# A nanobody against a bacterial MoaD/ThiS family protein

## The starting interface

The starting design was a nanobody directed at a bacterial MoaD/ThiS family protein.

Target sequence: MMARVEVQLPSVFTPIVAGRLAFALEAESLRAAWQALRRERPEVGLHLFDENGELRRHVLCFHNDRNSRWLQGGDAPLRDGDTLLFMQAVSGG

Starting nanobody: QVQLQESGGGLVQAGGSLRLSCAASGNILSIDVNGWYRQAPGKEREFVAAIDSSGSTKYADSVKGRFTISRDNAKNTVYLQMNSLKPEDTAVYYCASADLDYWGQGTQVTVSS

Here is the predicted structure of the unmutated complex.
Amino acid sequence: MMARVEVQLPSVFTPIVAGRLAFALEAESLRAAWQALRRERPEVGLHLFDENGELRRHVLCFHNDRNSRWLQGGDAPLRDGDTLLFMQAVSGG
Amino acid sequence: QVQLQESGGGLVQAGGSLRLSCAASGNILSIDVNGWYRQAPGKEREFVAAIDSSGSTKYADSVKGRFTISRDNAKNTVYLQMNSLKPEDTAVYYCASADLDYWGQGTQVTVSS
């Protein structure tokens, strides 16, 4: 079922989103939320995901307190009130 | 390969404090030590804290207000200041890279009542 979750972006996105670093999103699952971001917010999705829809190497996504990479390619259901926090680690490349 | 080295663990009384350090060594272009995890005996490893390149932080609910993650970019070192420690915080603490591909060997934290 669709859940309403809050997406939180890293501050580096401020100019891209005109300061709106947090916003609501509806999706059934974590991976569906990623696809929704790519579709509905391509200017954000371009920086978070590669051409296959996977997180870029130095991007983190926390579903509540769980690092999404813990799923090792799997998916997770979302519930109303969940948060998806994106963080961007420093990489030289 | 890259080695992550945790230090600063030990035995401490409940209510006490410890500061953990994690340093990266070796030659890797993209290693970015960014998070702390912990594993108590018989339990799954769990997230504790993360810090990103801008200094923004994320904490597990169980440690919010008690633990502070920080980094010294000049030393490529990440720290975890642990205050108001509880016996429930007893675990091996690991630092890890953002992509979870690189982990340290762990440092034991034991909190006695």

Residues are numbered sequentially along each chain, without an antibody numbering scheme. All structures and binding effects here came from computation, and none was measured.

The nanobody sat with CDR2 across the target's strands, where binder A50, D52 and K58 met target M87. K58 also lay against target F62 and L85, hydrogen-bonded to the N64 backbone and formed a salt bridge with D65. Binder D32 and S53 reached target V90, while A98 in CDR3 rested on target L60. Framework residues Y37, R45 and W103 gathered around target W70.

Each mutant was compared with the template, meaning the best design up to that point. Substitutions always refer to the binder.

## The CDR loops and the target's S11 helix

In comparison to the starting template, the binder carrying S30K/S54M/K58R/L100Y showed a large loss of predicted affinity. It could not be placed reliably on the target, so its contacts were unknown. Binder S30 and S54 had been peripheral, whereas K58 and L100 had been well engaged, the latter with target R69 and W70. Disturbing these two seemed the likelier cause.

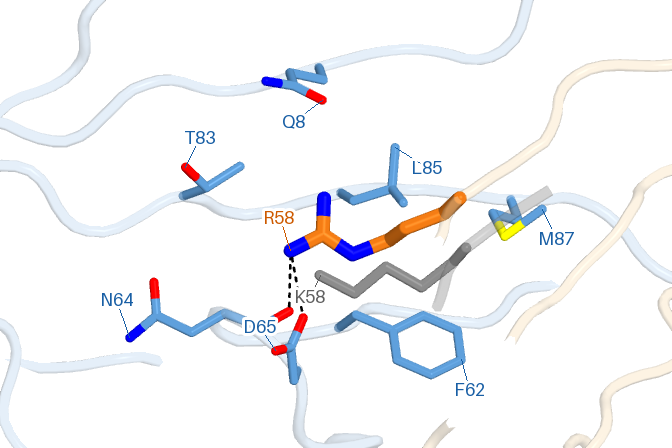
K58R near target F62, N64, D65, L85 and M87, with the old side chain in gray, the new one in orange and target residues in blue. Each close-up shows one of several predicted models, with close polar atoms joined by dashes; the text follows the consensus of the predictions, so the two can differ.

For I31D/S56D, the predicted binding outlook was positive, and this mutant became the template. Binder S56 had only grazed target M87, but D56 hydrogen-bonded to both the side chain and backbone of target S11. A carboxylate is a good acceptor for hydroxyl and amide groups, which may explain the gain, although the substitutions were not separated. D31 only brushed target A89 and V90, and binder D32 lost its hydrogen bond to V90.

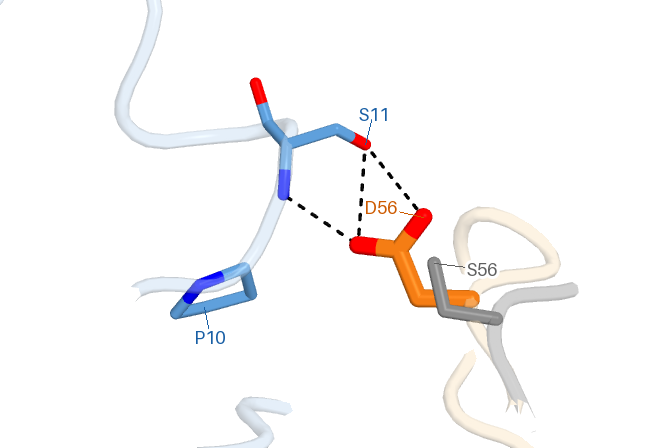
S56D beside target P10 and S11.

## CDR3 at target H58 and L60

The prediction was that A98D strengthened binding, and it was carried forward. Alanine had rested on target L60. Aspartate kept that contact and also reached target H58, forming a hydrogen bond with it. The histidine apparently offered a polar partner that a methyl group could not use.

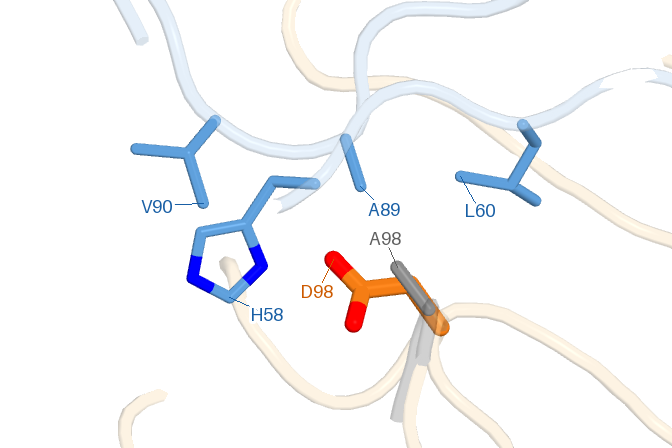
A98D with target H58, L60, A89 and V90.

Under D98N, the computed affinity moved downward, so D98 stayed. Asparagine still met target L60, but it left H58 and hydrogen-bonded to the R57 backbone. Since the two side chains are nearly the same size, the loss suggested that the charge or the bond to histidine mattered.

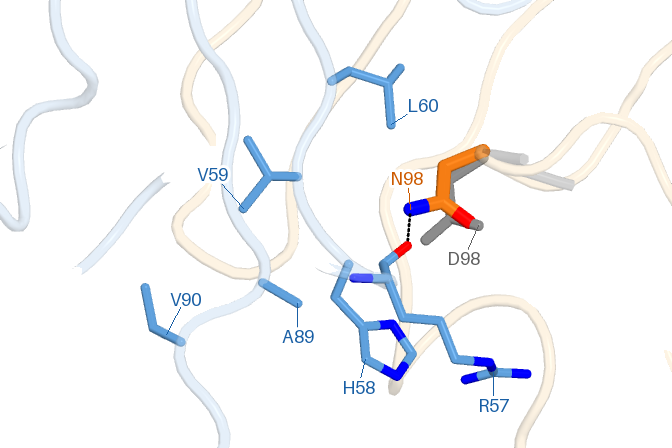
D98N with target R57, H58 and L60.

With A50L/I51M/D52S/D98P, the binder was expected to bind much less tightly. Binder L50 added target L60 to the F62 and M87 contacts of alanine, while M51 made no lasting contact and S52 kept M87 but lost Q88. P98 lay against target L60 and A89, with no polar side chain for H58. Neither the added hydrophobic contact nor a new salt bridge from binder E44 to target R66 was enough to compensate.

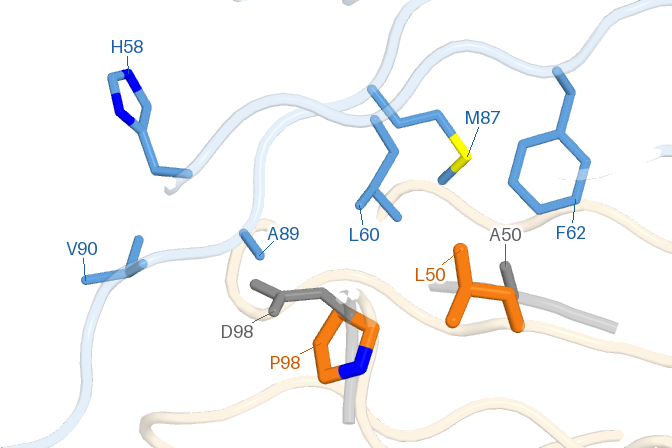
D98P and A50L with target H58, L60, F62, M87 and A89.

## CDR2 and neighboring loops along the target's strands

Relative to the template, D56N/Y59W showed a large drop in predicted affinity. Binder N56 kept the hydrogen bond to the target S11 side chain but lost the one to its backbone. W59, like the tyrosine before it, only skimmed target D65. Weaker pairing with S11 was a plausible cause, though a cost from the bulky tryptophan could not be excluded.

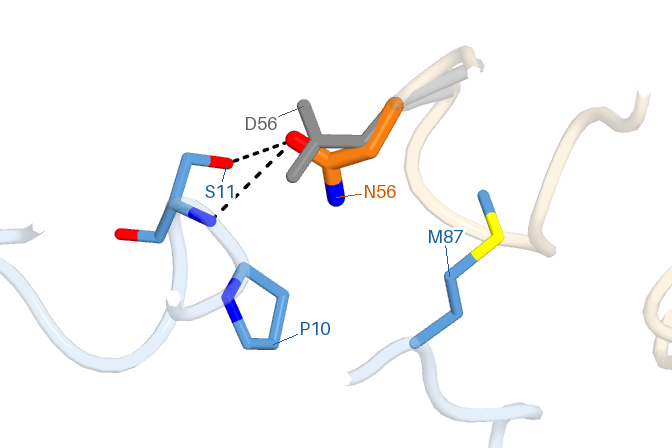
D56N with target P10, S11 and M87.

The modelled outlook for A50S/S53R/D56E/D98Y was strongly negative, and no dependable pose emerged. The mutant replaced both binder aspartates that had bonded to target S11 and H58. It also put a hydroxyl where A50 had met target F62 and M87, and a long cation where S53 had bonded to the Q88 backbone. Any of these could have contributed.

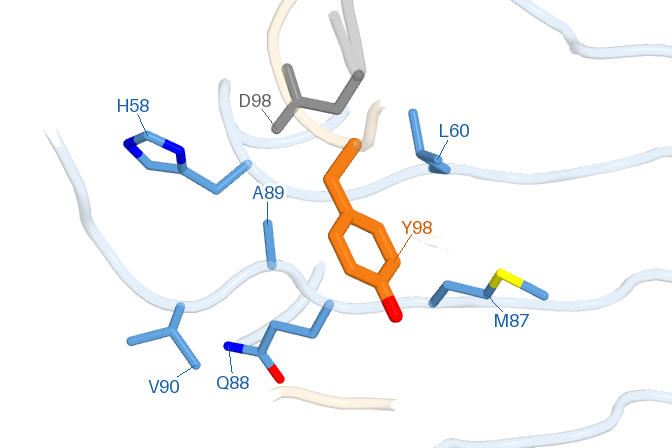
D98Y with target H58, L60, A89 and V90.

The calculation suggested that I51G/S54G/D56Y/D98V greatly weakened binding. Binder Y56 lay against target P10, L85 and M87, and V98 against H58, L60 and A89, but the hydrogen bonds of both aspartates were gone. So was the bond from binder S53 to target Q88. The glycines made little or no contact and may have loosened CDR2. Nonpolar contact seemed a poor trade for these polar anchors.

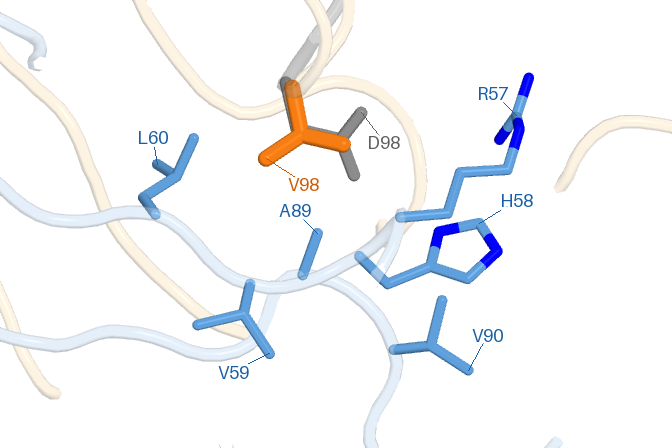
D98V with target R57, H58, L60 and A89.

Under D32Q/N34H/K58R/D98S, predicted affinity fell sharply. Binder positions 32 and 34 had little or no contact before or after. R58 preserved lysine's bonds to target N64 and D65 and its contact with L85, but no longer lay against F62 and M87. S98 lost the bond to target H58, and binder L100 left R69. Keeping the positive charge at position 58 was not sufficient in this combination.

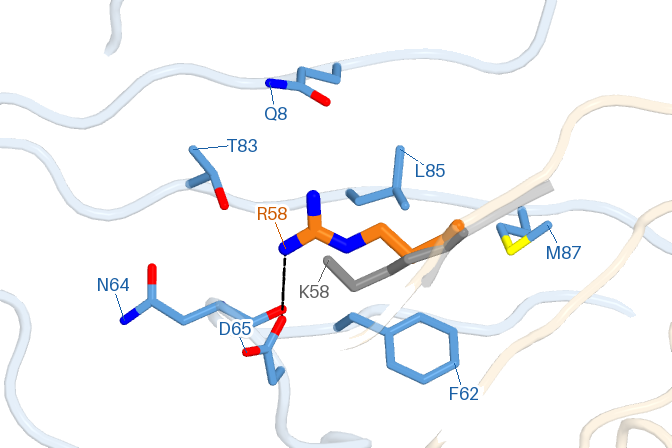
K58R with target F62, N64, D65, L85 and M87.

With K58G/L100N, much looser binding was expected. Glycine gave up lysine's bonds to target N64 and D65 and nearly all its hydrophobic contact. Binder N100 kept target W70 but lost N67 and R69. Elsewhere, binder D61 and D98 lost their hydrogen bonds. New contacts, including a backbone bond from binder D31 to target V90, apparently could not make up for this.

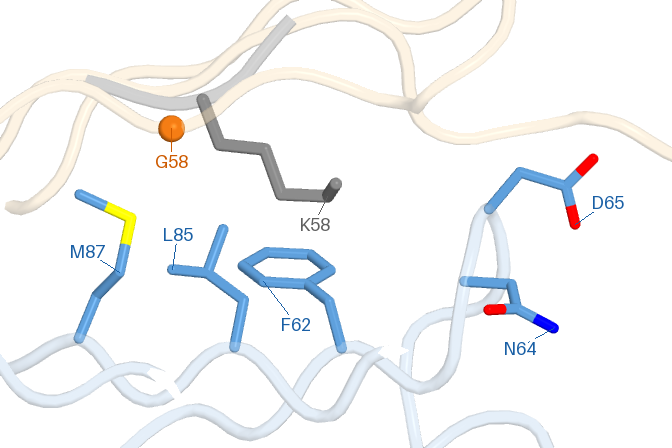
K58G with target F62, N64, D65, L85 and M87.

Compared with the template, the binder carrying D32N/I51L/D52T/S53H showed a loss of computed affinity. Binder positions 32 and 51 remained marginal. T52 kept target M87 but lost Q88, and H53 only brushed V90, where serine had bonded to the Q88 backbone and met A89. The imidazole may have been too large to sit close to that stretch of backbone.

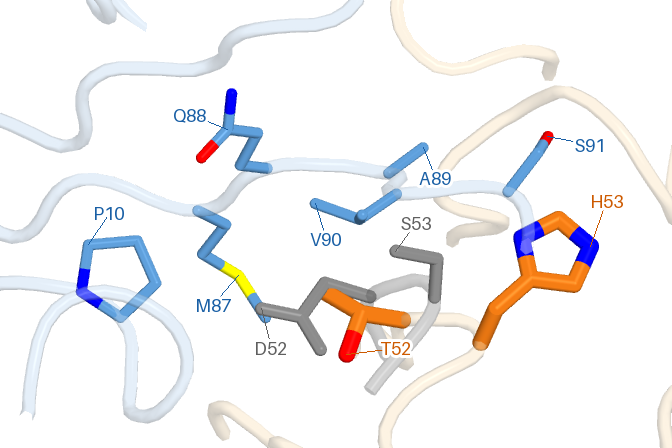
S53H and D52T with target M87, Q88, A89 and V90.

For D32N/I51V/S53R/K58F, the predicted outlook was very poor, and the binding mode was unresolved. Phenylalanine at binder position 58 could offer nonpolar surface but could not reproduce lysine's bonds to target N64 and D65. Arginine again put bulk at position 53. These seemed likelier causes than the conservative substitutions at lightly engaged positions 32 and 51.

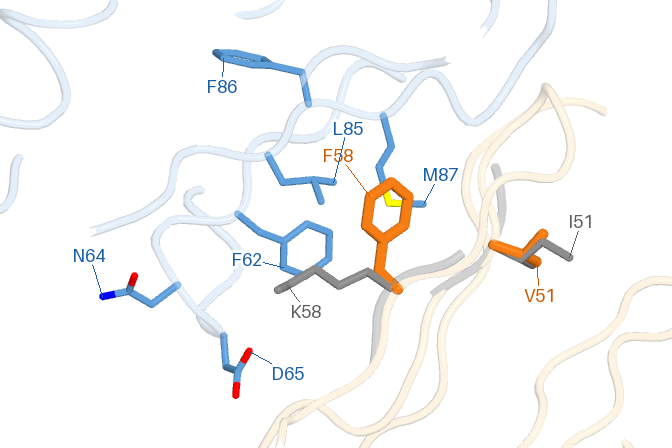
K58F and I51V, laid onto the template's pose, with target F62, N64, D65, L85 and M87.

The model indicated that D52R/K58S/D98E/L100E weakened binding severely, and it gave no trustworthy pose. The mutant reversed a charge beside target M87 and removed the lysine that paired with target D65. It also lengthened the acid facing target H58 and put a charge where leucine had met target W70. With so much changed, glutamate at position 98 could not be judged on its own.

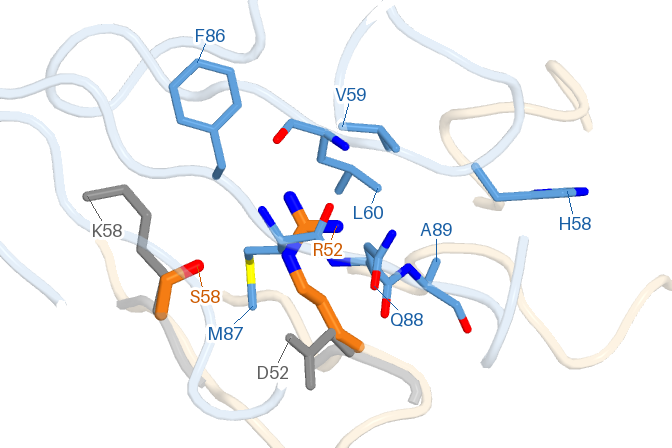
K58S and D52R, laid onto the template's pose, with target L60, M87, Q88 and A89.

Under S53A, the modelled affinity moved downward, and serine was retained. The binder's serine had hydrogen-bonded to the target Q88 backbone and met A89. Alanine bonded to Q88 through its own backbone and touched both A89 and V90. Losing the hydroxyl may have carried a cost, but the contacts did not clearly explain the result.

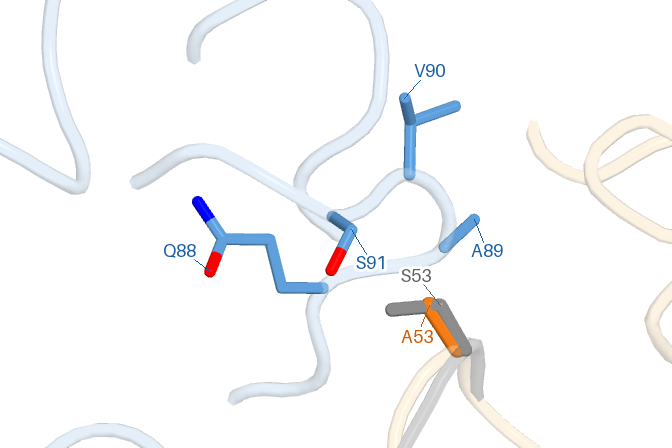
S53A with target Q88, A89 and V90.

With D52L/K58R/Y59K/D98S, the binder was expected to bind far less tightly, and its placement was uncertain. Binder D52 had met target M87 and Q88, while Y59 had hardly reached D65. The mutant repeated the K58R and D98S substitutions, which had earlier come with lost contacts to target F62, M87 and H58. The same losses may have recurred.

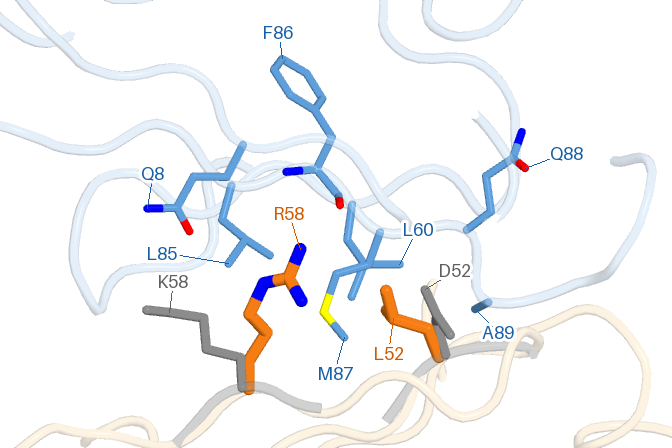
K58R and D52L, laid onto the template's pose, with target L85, M87, Q88 and A89.

## The target's H58 and D65 loops

Against the template, D98Q showed a loss of predicted affinity. Glutamine still touched target H58 and L60, but its hydrogen bonds went to the R57 backbone and, through its own backbone, to N67. Binder D31 also gained contact with target V90. As with asparagine, a neutral amide failed to keep the bond to H58, supporting a preference for aspartate in this template.

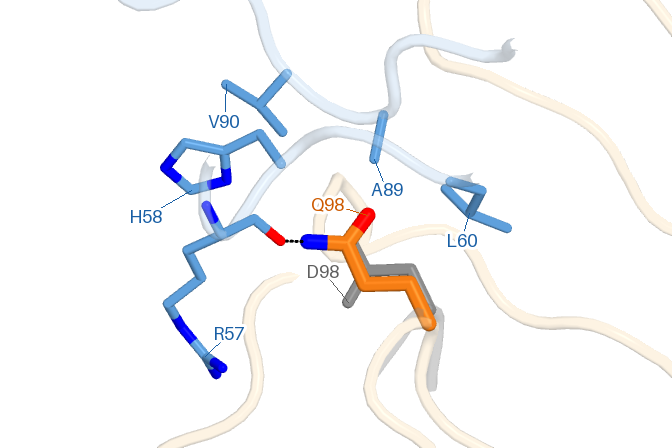
D98Q with target R57, H58 and L60.

The computed outlook for T57V/K58E was strongly negative, with no credible pose. Binder T57 had only grazed target M87, and valine has a similar shape. Glutamate, however, put a negative charge where lysine had paired with target D65, which already had binder D61 nearby. Repulsion in place of a salt bridge was the most plausible explanation.

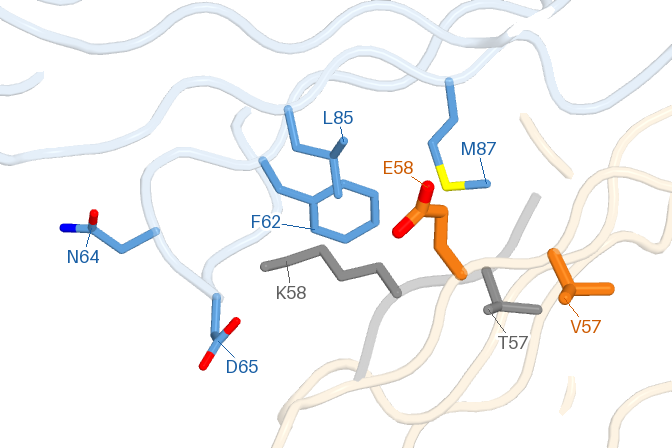
K58E and T57V with target F62, N64, D65, L85 and M87.

## CDR1 and CDR2 at target M87 to V90

The prediction was that D32Y/V33I/S53A/T57I strengthened binding, and this mutant became the template. Binder V33 had made no consistent contact, whereas I33 nestled against target L60, M87, Q88 and A89. A53 formed a backbone bond with Q88 and met A89 and V90, while Y32 and I57 remained peripheral. Binder D31 and D52 gained hydrogen bonds to the backbones of target V90 and Q88, respectively, and D56 gained contact with P10.

Binder D98, meanwhile, lost its contacts with target H58 and L60, so its earlier role depended on context. Since S53A alone had been unfavorable, the better filling by I33 was an attractive explanation, but no mutant isolated it.

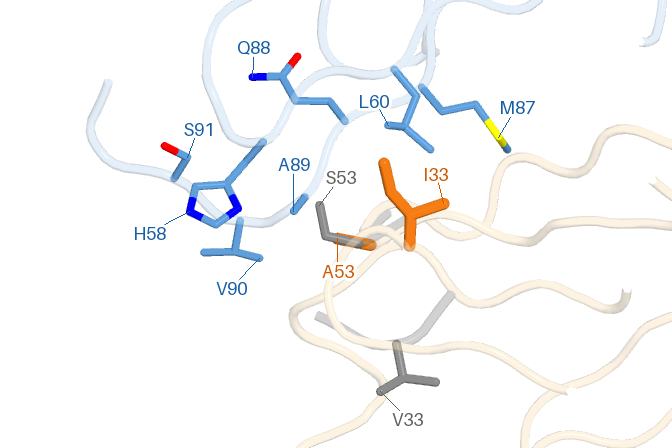
S53A and V33I with target L60, M87, Q88, A89 and V90.

Under D52S, predicted affinity hardly moved, and the template kept D52. Aspartate had lain against target M87 and bonded to the Q88 backbone, while serine only skimmed both. Binder A53 lost its hold on Q88 and A89, and Y37 left target W70. New contacts from binder D98 to target L60 and from L100 to R69 may have offset these losses.

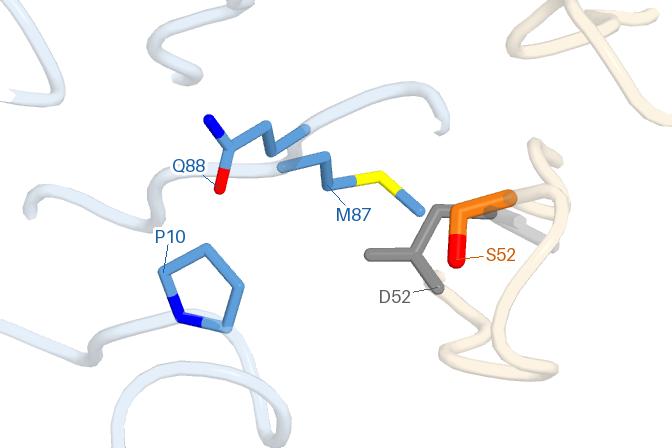
D52S with target P10, M87 and Q88.

## What the predictions favored

The best design carried I31D/D32Y/V33I/S53A/S56D/T57I/A98D. It was predicted to bind far better than the start, with a confidently modelled interface.

Final nanobody: QVQLQESGGGLVQAGGSLRLSCAASGNILSDYINGWYRQAPGKEREFVAAIDASGDIKYADSVKGRFTISRDNAKNTVYLQMNSLKPEDTAVYYCASDDLDYWGQGTQVTVSS

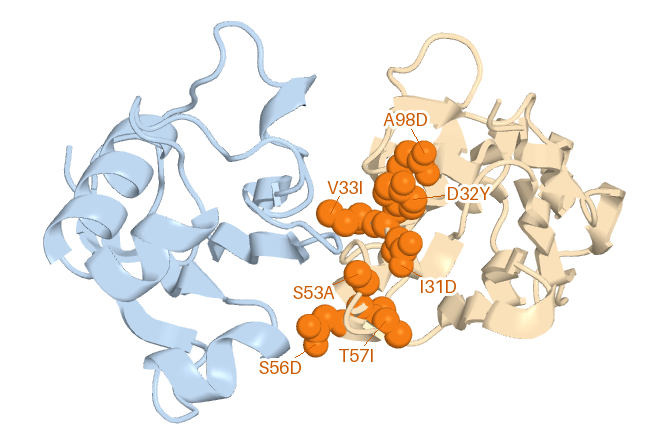
The whole final complex, with the target in pale blue, the binder in pale orange and side chains that differ from the start as orange spheres.

The predictions favored covering the target's hydrophobic strand surface and making hydrogen bonds around its edge. Binder I33 and A50 supplied nonpolar contact at target M87, with I33 and L100 at L60. In the framework, F47 met target F62, and Y37, R45 and W103 surrounded W70.

Lysine appeared to suit binder position 58 because its aliphatic stem lay across target F62, L85 and M87 while its amine reached N64 and D65. Aspartate was favored at position 56, facing target S11. Binder D31 and A53 paired with the target backbone at V90 and Q88. Position 53 seemed to need a small residue, with serine or alanine preferred according to its neighbors, and position 52 tolerated serine in place of aspartate. At position 98, aspartate beat alanine and both amides, although its bond to target H58 was absent from the final model.

The predictions argued against replacing binder K58 or D56, putting a bulky residue at position 53, or trading polar anchors for extra hydrophobic contact. Every mutant that did so was predicted to bind worse, though each carried other substitutions that may have shared the cost.